Client: A tyrosine stands out among the helices of this site on an Enterococcus RNA polymerase sigma-70 region 4 domain-containing protein.

The target sequence is MPKNVSKINHTENITVRQIDRLTEAQNQLQAIREALDMLSTDHREILTRIYITQNDKTQQYIADEMAMALKTLQSHLRIALVEFAEAYHYENLFI

The starting minibinder, 64 residues long, is DEIERQKKKILEFVKNFQKFIKDAREVFESLDPEERKELSFDFDRLEASAKKVTDRILAALDDA

The two are predicted to dock like this:
Amino acid sequence: MPKNVSKINHTENITVRQIDRLTEAQNQLQAIREALDMLSTDHREILTRIYITQNDKTQQYIADEMAMALKTLQSHLRIALVEFAEAYHYENLFI
Amino acid sequence: DEIERQKKKILEFVKNFQKFIKDAREVFESLDPEERKELSFDFDRLEASAKKVTDRILAALDDA
């Protein structure tokens, strides 16, 4: 495989700088993604839907799609939020 | 072109993450004292860490 092809573009110094900046931003996001990955599948899905993929939908709509009562979704959401906070805290202790 | 698309996705994630942390704080504040005791971590520190990370992401993308 060619090594560092995307970083060795002699005619695109601005593009290399932008790629480096984008890479740093993605590295910072990785800690957040890893904290999400520590959650159970159900809790991770609830957070992902509510905040990332379906943040324009109501919780009632999401509960209906997940075949659960709104109160049940909200109970799981409360637990998932705290679990994420704990996971994120532990992964970012030294940052 | 591709770089700009990825920047927009990261910026949108940052906004959603900030709302995420705000909502987590509200849940934490609504816990019973016994539930809060079982969570032995400092939410103020967590929020400061989250702000630090999001500020770094925004600086990386804005400084271009």

How does the binder meet that tyrosine?

Consultant: All structures and outcomes here come from computation, not measurement. The tyrosine is target Y51, and binder N16, F20 and D23 gather around it from helix 1. That helix also covers hydrophobic target residues such as L29, I32, L81 and F84, while helix 2, a loop and helix 3 extend the interface.

Client: What does F20→V do? In helix 1, the binder's phenylalanine lies against target L47, Y51, L81 and F84.

Consultant: It is predicted to improve binding greatly, and this candidate becomes the baseline for further substitutions. Valine keeps only target Y51 and F84, but binder K19, D23 and A50 now reach target Y51, L81 and Y88, respectively. Removing the bulky ring may let the surrounding surfaces settle together.

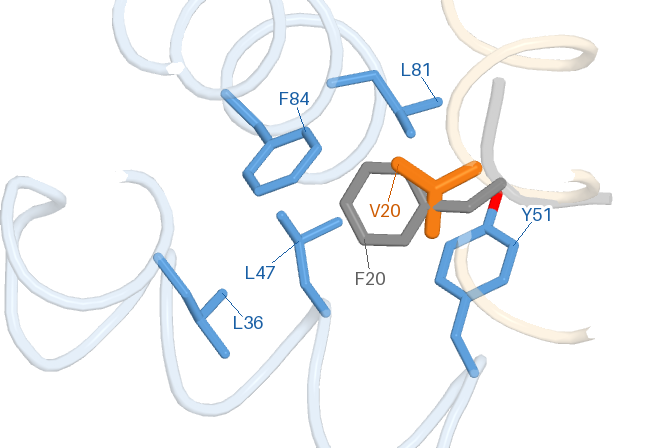
F20→V beside target L47, Y51, L81 and F84, with the old side chain gray, the new one orange and target residues blue. Here and below, any dashes link polar atoms that lie close in one sampled model; the text follows the consensus of the predictions, so the two can differ.

Client: How about K19→L with V27→W? Both are in helix 1, where K19 touches target Y51 and V27 meets target R78 and V82.

Consultant: The pair underperforms badly in silico, so the baseline stands. No reliable binding arrangement emerges. Tryptophan could be too large for the space valine fills, but its effect cannot be separated from the loss of lysine.

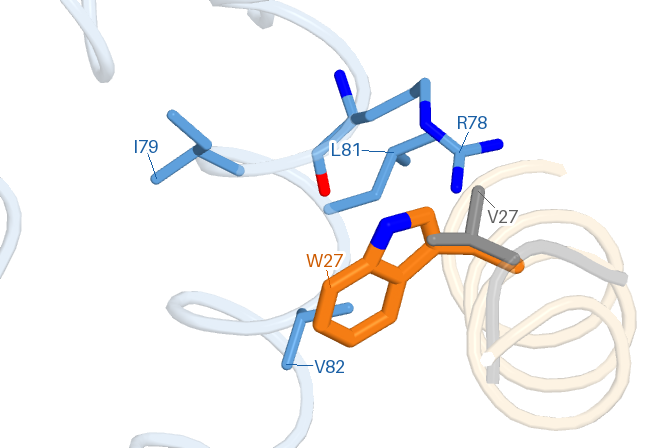
V27→W laid onto the earlier design's pose, near target R78, I79, L81 and V82.

Client: And N16→A with V20→M? Binder N16 rests on target Y51 and hydrogen-bonds to its backbone and to target N55, while V20 touches target Y51 and F84.

Consultant: This candidate outperforms the baseline in silico, and both substitutions carry forward. Alanine gives up the hydrogen bonds but stays against Y51. Methionine regains target L47 and L81; binder F13 adds target L36 and I52, and binder I21 adds target F84. A flexible chain plausibly fills the pocket without a rigid ring's crowding, though neither substitution can take the credit alone.

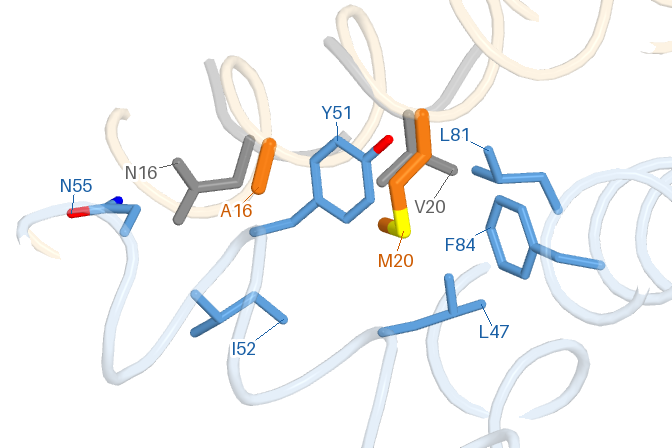
N16→A and V20→M among target L47, Y51, I52, N55, L81 and F84.

Client: At the binder's C terminus, A64 touches target R21 and makes a backbone hydrogen bond to target Q18. What comes of A64→L?

Consultant: Predicted binding is about the same, so alanine stays. Leucine lies against target Q18, R21 and L22 without that hydrogen bond. Extra contact may count for little at a chain end, where fraying is common.

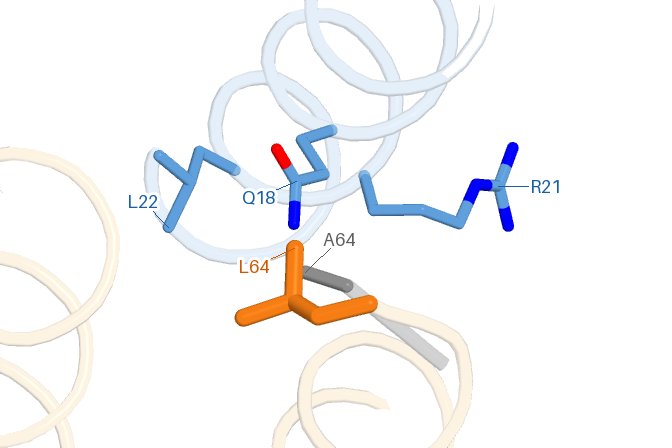
A64→L beside target Q18, R21 and L22.

Client: What about F17→L? That helix 1 ring sits among target I32, F84 and Y88.

Consultant: It is predicted to impair binding severely and is dropped. Leucine reaches the same partners, but binder F13 loses target I32 and L36, and binder I21 loses target F84. The larger aromatic side chain probably fills this spot better and supports its neighbors' packing.

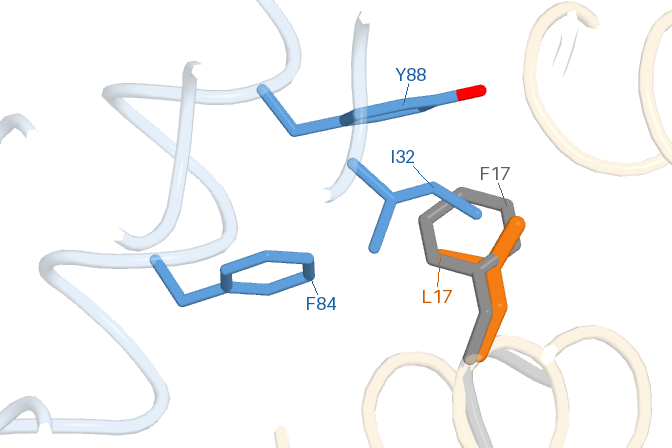
F17→L with target I32, F84 and Y88.

Client: Early in helix 1, binder K7 only grazes target L22. How does K7→Y fare?

Consultant: It underperforms in silico, and lysine remains. Tyrosine contacts target Q18 and L22 and hydrogen-bonds to the Q18 backbone. However, binder I3 loses target L22 and binder A64 loses target R21, so the ring may displace existing interactions as it makes its own.

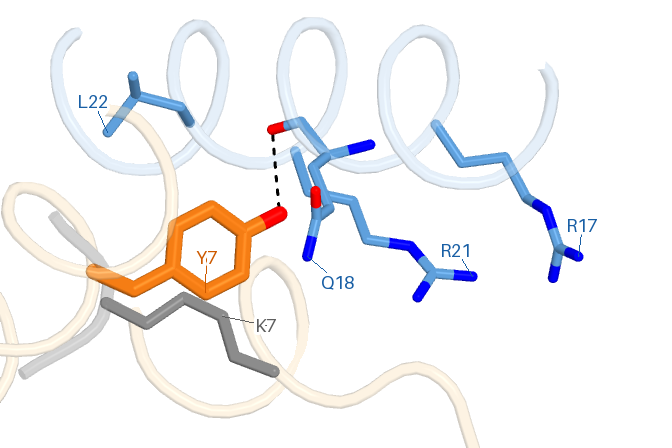
K7→Y near target R17, Q18, R21 and L22.

Client: Suppose helix 1 takes A16→G and I21→L together. A16 touches target Y51, and I21 touches target F84.

Consultant: The candidate roughly ties the baseline in silico, and neither substitution is kept. Glycine only skims target Y51 and I52, while leucine maintains the F84 contact. Both positions seem to allow some latitude, although opposing effects could cancel.

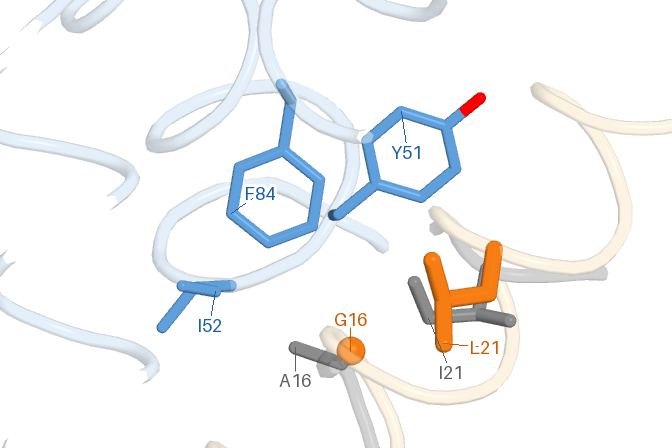
A16→G and I21→L beside target Y51, I52 and F84.

Client: In helix 3, binder I57 rests against target Q28 and L29. What does I57→V do?

Consultant: It leaves predicted binding essentially unchanged, so isoleucine stays. Valine holds both partners and adds target A25, suggesting that either branched hydrophobic side chain covers this patch adequately.

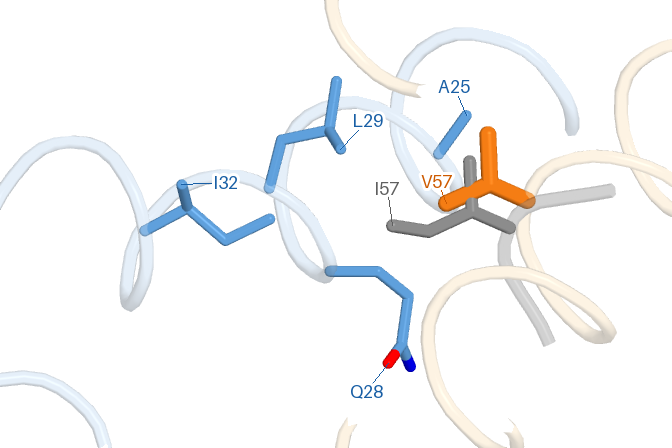
I57→V facing target A25, Q28, L29 and I32.

Client: And A16→K with M20→F? Binder A16 sits on target Y51, and M20 among target L47, Y51, L81 and F84.

Consultant: Together they are predicted to impair binding sharply, and both are discarded. The binder cannot be placed with confidence. Crowding by phenylalanine would fit the earlier gain from replacing it, but a long, charged lysine beside target Y51 could also be responsible.

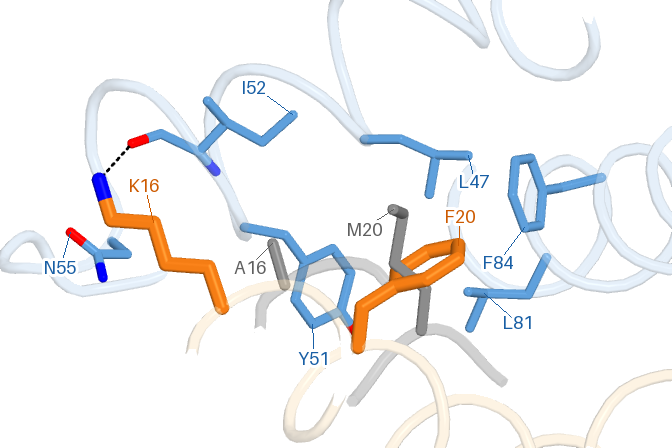
A16→K and M20→F among target L47, Y51, I52, N55, L81 and F84.

Client: Binder L61, late in helix 3, makes only glancing contact with target L22 and A25. What happens with L61→F?

Consultant: This candidate underperforms the baseline in silico and is set aside. Phenylalanine engages both residues more fully, yet binder I3 loses target L22 and binder A64 loses target R21. The same losses accompany K7→Y, hinting that added rings disturb this end of the interface.

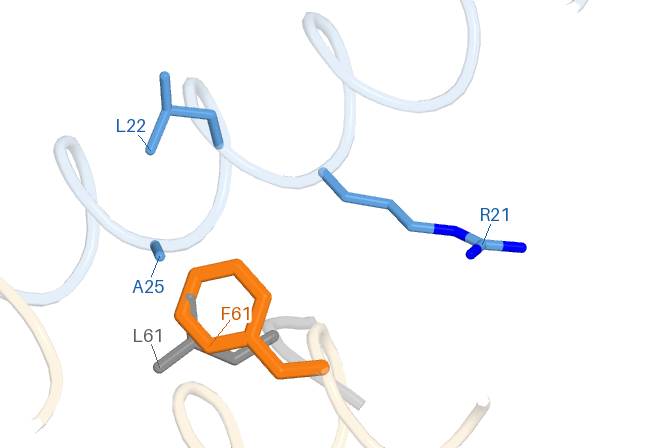
L61→F beside target R21, L22 and A25.

Client: How about M20→Q, where the binder's methionine meets target L47, Y51, L81 and F84?

Consultant: Glutamine is predicted to impair binding greatly, so methionine stays. There is no trustworthy pose to inspect. The two side chains are similar in size, which points to the cost of burying a polar amide in a largely hydrophobic pocket.

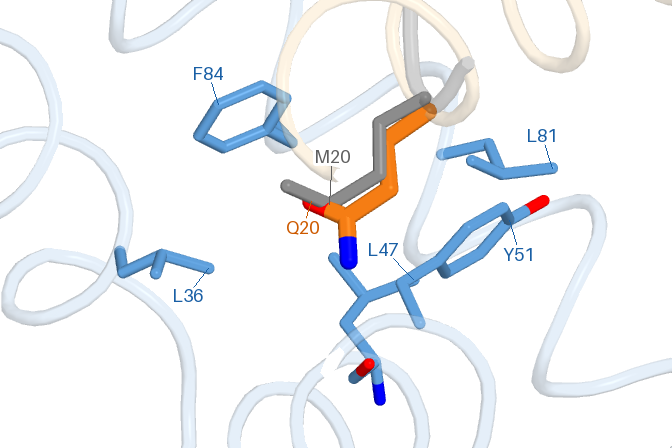
M20→Q laid onto the earlier design's pose, with target L36, L47, Y51, L81 and F84.

Client: In the loop after helix 2, binder F41 contacts target A85, E86 and H89. What follows from F41→L?

Consultant: It is predicted to improve binding and joins the baseline. Leucine retains those partners, while binder S49 gains a backbone hydrogen bond to target Y88 and binder L61 settles against target A25. A smaller hydrophobic residue here may let helix 3 seat more closely.

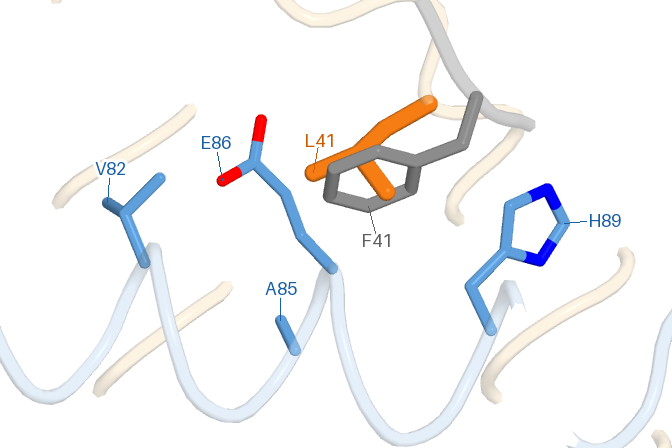
F41→L near target V82, A85, E86 and H89.

Client: What about I10→T? In helix 1, the isoleucine touches target Q26 and L29.

Consultant: Little changes in silico, and the baseline keeps isoleucine. Threonine holds only L29, but binder Q6 now hydrogen-bonds to target Q26, perhaps offsetting the lost contact.

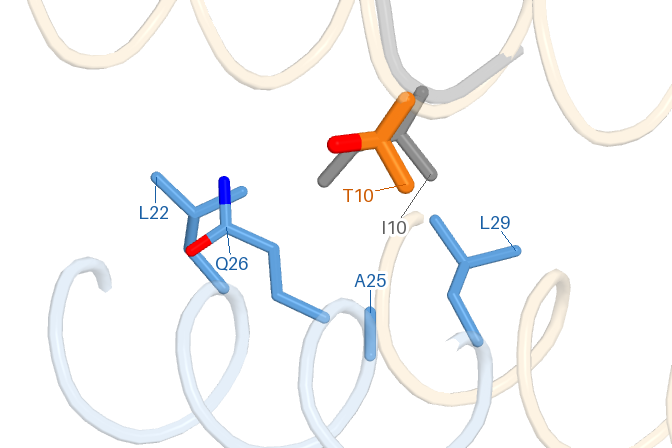
I10→T with target L22, A25, Q26 and L29.

Client: Binder R56 lies along target Q28 from helix 3. How does R56→N compare?

Consultant: It comes out about level in silico and is not adopted. Asparagine keeps the contact and adds a hydrogen bond to Q28. Meanwhile binder S49 loses its backbone bond to target Y88, and binder A60 leaves target E24 and A25, so gains and losses may balance.

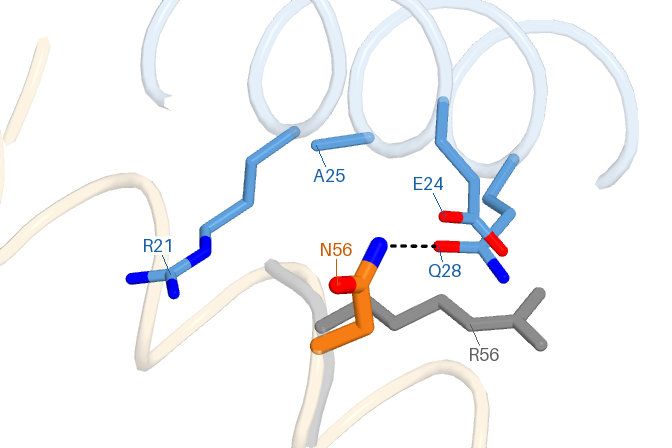
R56→N near target R21, E24, A25 and Q28, with the old binder laid onto the new pose.

Client: And L41→D? The binder's loop leucine touches target A85, E86 and H89.

Consultant: Aspartate underperforms in silico, leaving leucine in place. It makes no lasting contact with the target. A short, charged side chain probably cannot replace the nonpolar surface of leucine or phenylalanine, and target E86 may repel it.

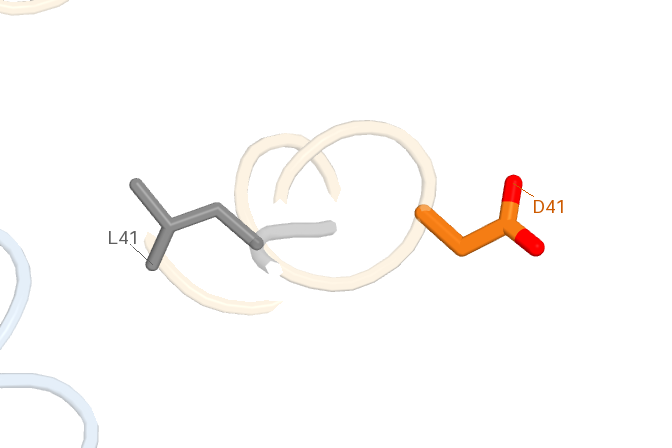
L41→D with the old binder laid onto the new pose and no target residue close enough to draw.

Client: What of D23→S with D42→T? In helix 1, D23 hydrogen-bonds to target Y51 and touches both it and target L81, while the loop's D42 just brushes target H89.

Consultant: The combination is predicted to impair binding severely and is not retained. Serine preserves the Y51 interactions but loses L81, and threonine meets target A85 and E86. Binder V27 and L39 lose target V82, which binder F43 picks up, and binder I21 loses target F84. This suggests an unfavorable shift in packing, which either substitution could cause.

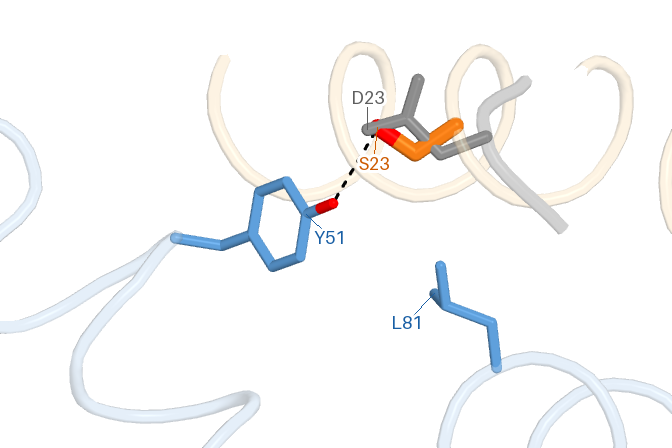
D23→S beside target Y51 and L81.

Client: Binder S40, also in the loop, has only marginal contact with target H89. What does S40→G do?

Consultant: Predicted binding holds roughly steady, and serine stays. Glycine is just as peripheral to H89, so this side chain probably contributes little to the interface.

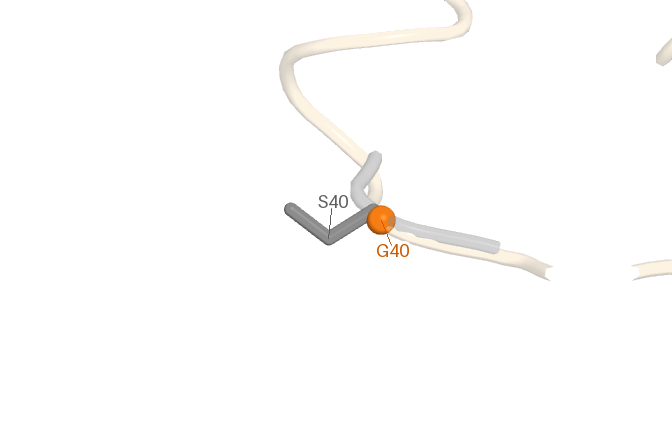
S40→G, with no target residue near enough to be shown.

Client: Which design comes out best overall?

Consultant: The one carrying N16→A, F20→M and F41→L. It far outperforms the starting design in silico, and its interface is predicted with confidence.

Its sequence is DEIERQKKKILEFVKAFQKMIKDAREVFESLDPEERKELSLDFDRLEASAKKVTDRILAALDDA

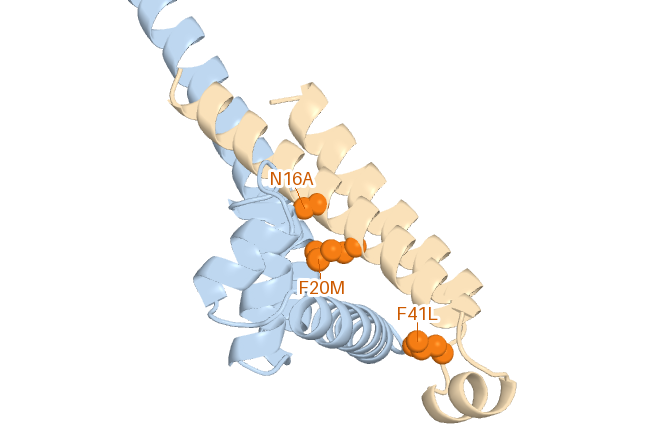
The whole final complex, with the target pale blue, the binder pale orange and the side chains that differ from the start as orange spheres.

Client: So what does this target want from a binder?

Consultant: The predictions favor a well-fitted hydrophobic face on helix 1, with binder F13, F17 and M20 covering the target's surface from L29 and I32 to Y51, L81 and F84. Position 17 prefers its aromatic ring to leucine. Position 20 favors methionine or valine over bulky phenylalanine or polar glutamine. In the loop, position 41 does best with leucine against target A85, E86 and H89, ahead of phenylalanine and aspartate.

Around target Y51, a small residue at binder position 16 suffices without the original hydrogen bonds. Keeping binder K19, D23, V27 and D42 looks prudent, though that evidence comes only from paired substitutions. Binder positions 10, 40, 56, 57 and 64 tolerate the changes tried. The predictions argue against polar side chains at 20 and 41, and against aromatic rings at 7 and 61, where new contacts come with the loss of existing ones.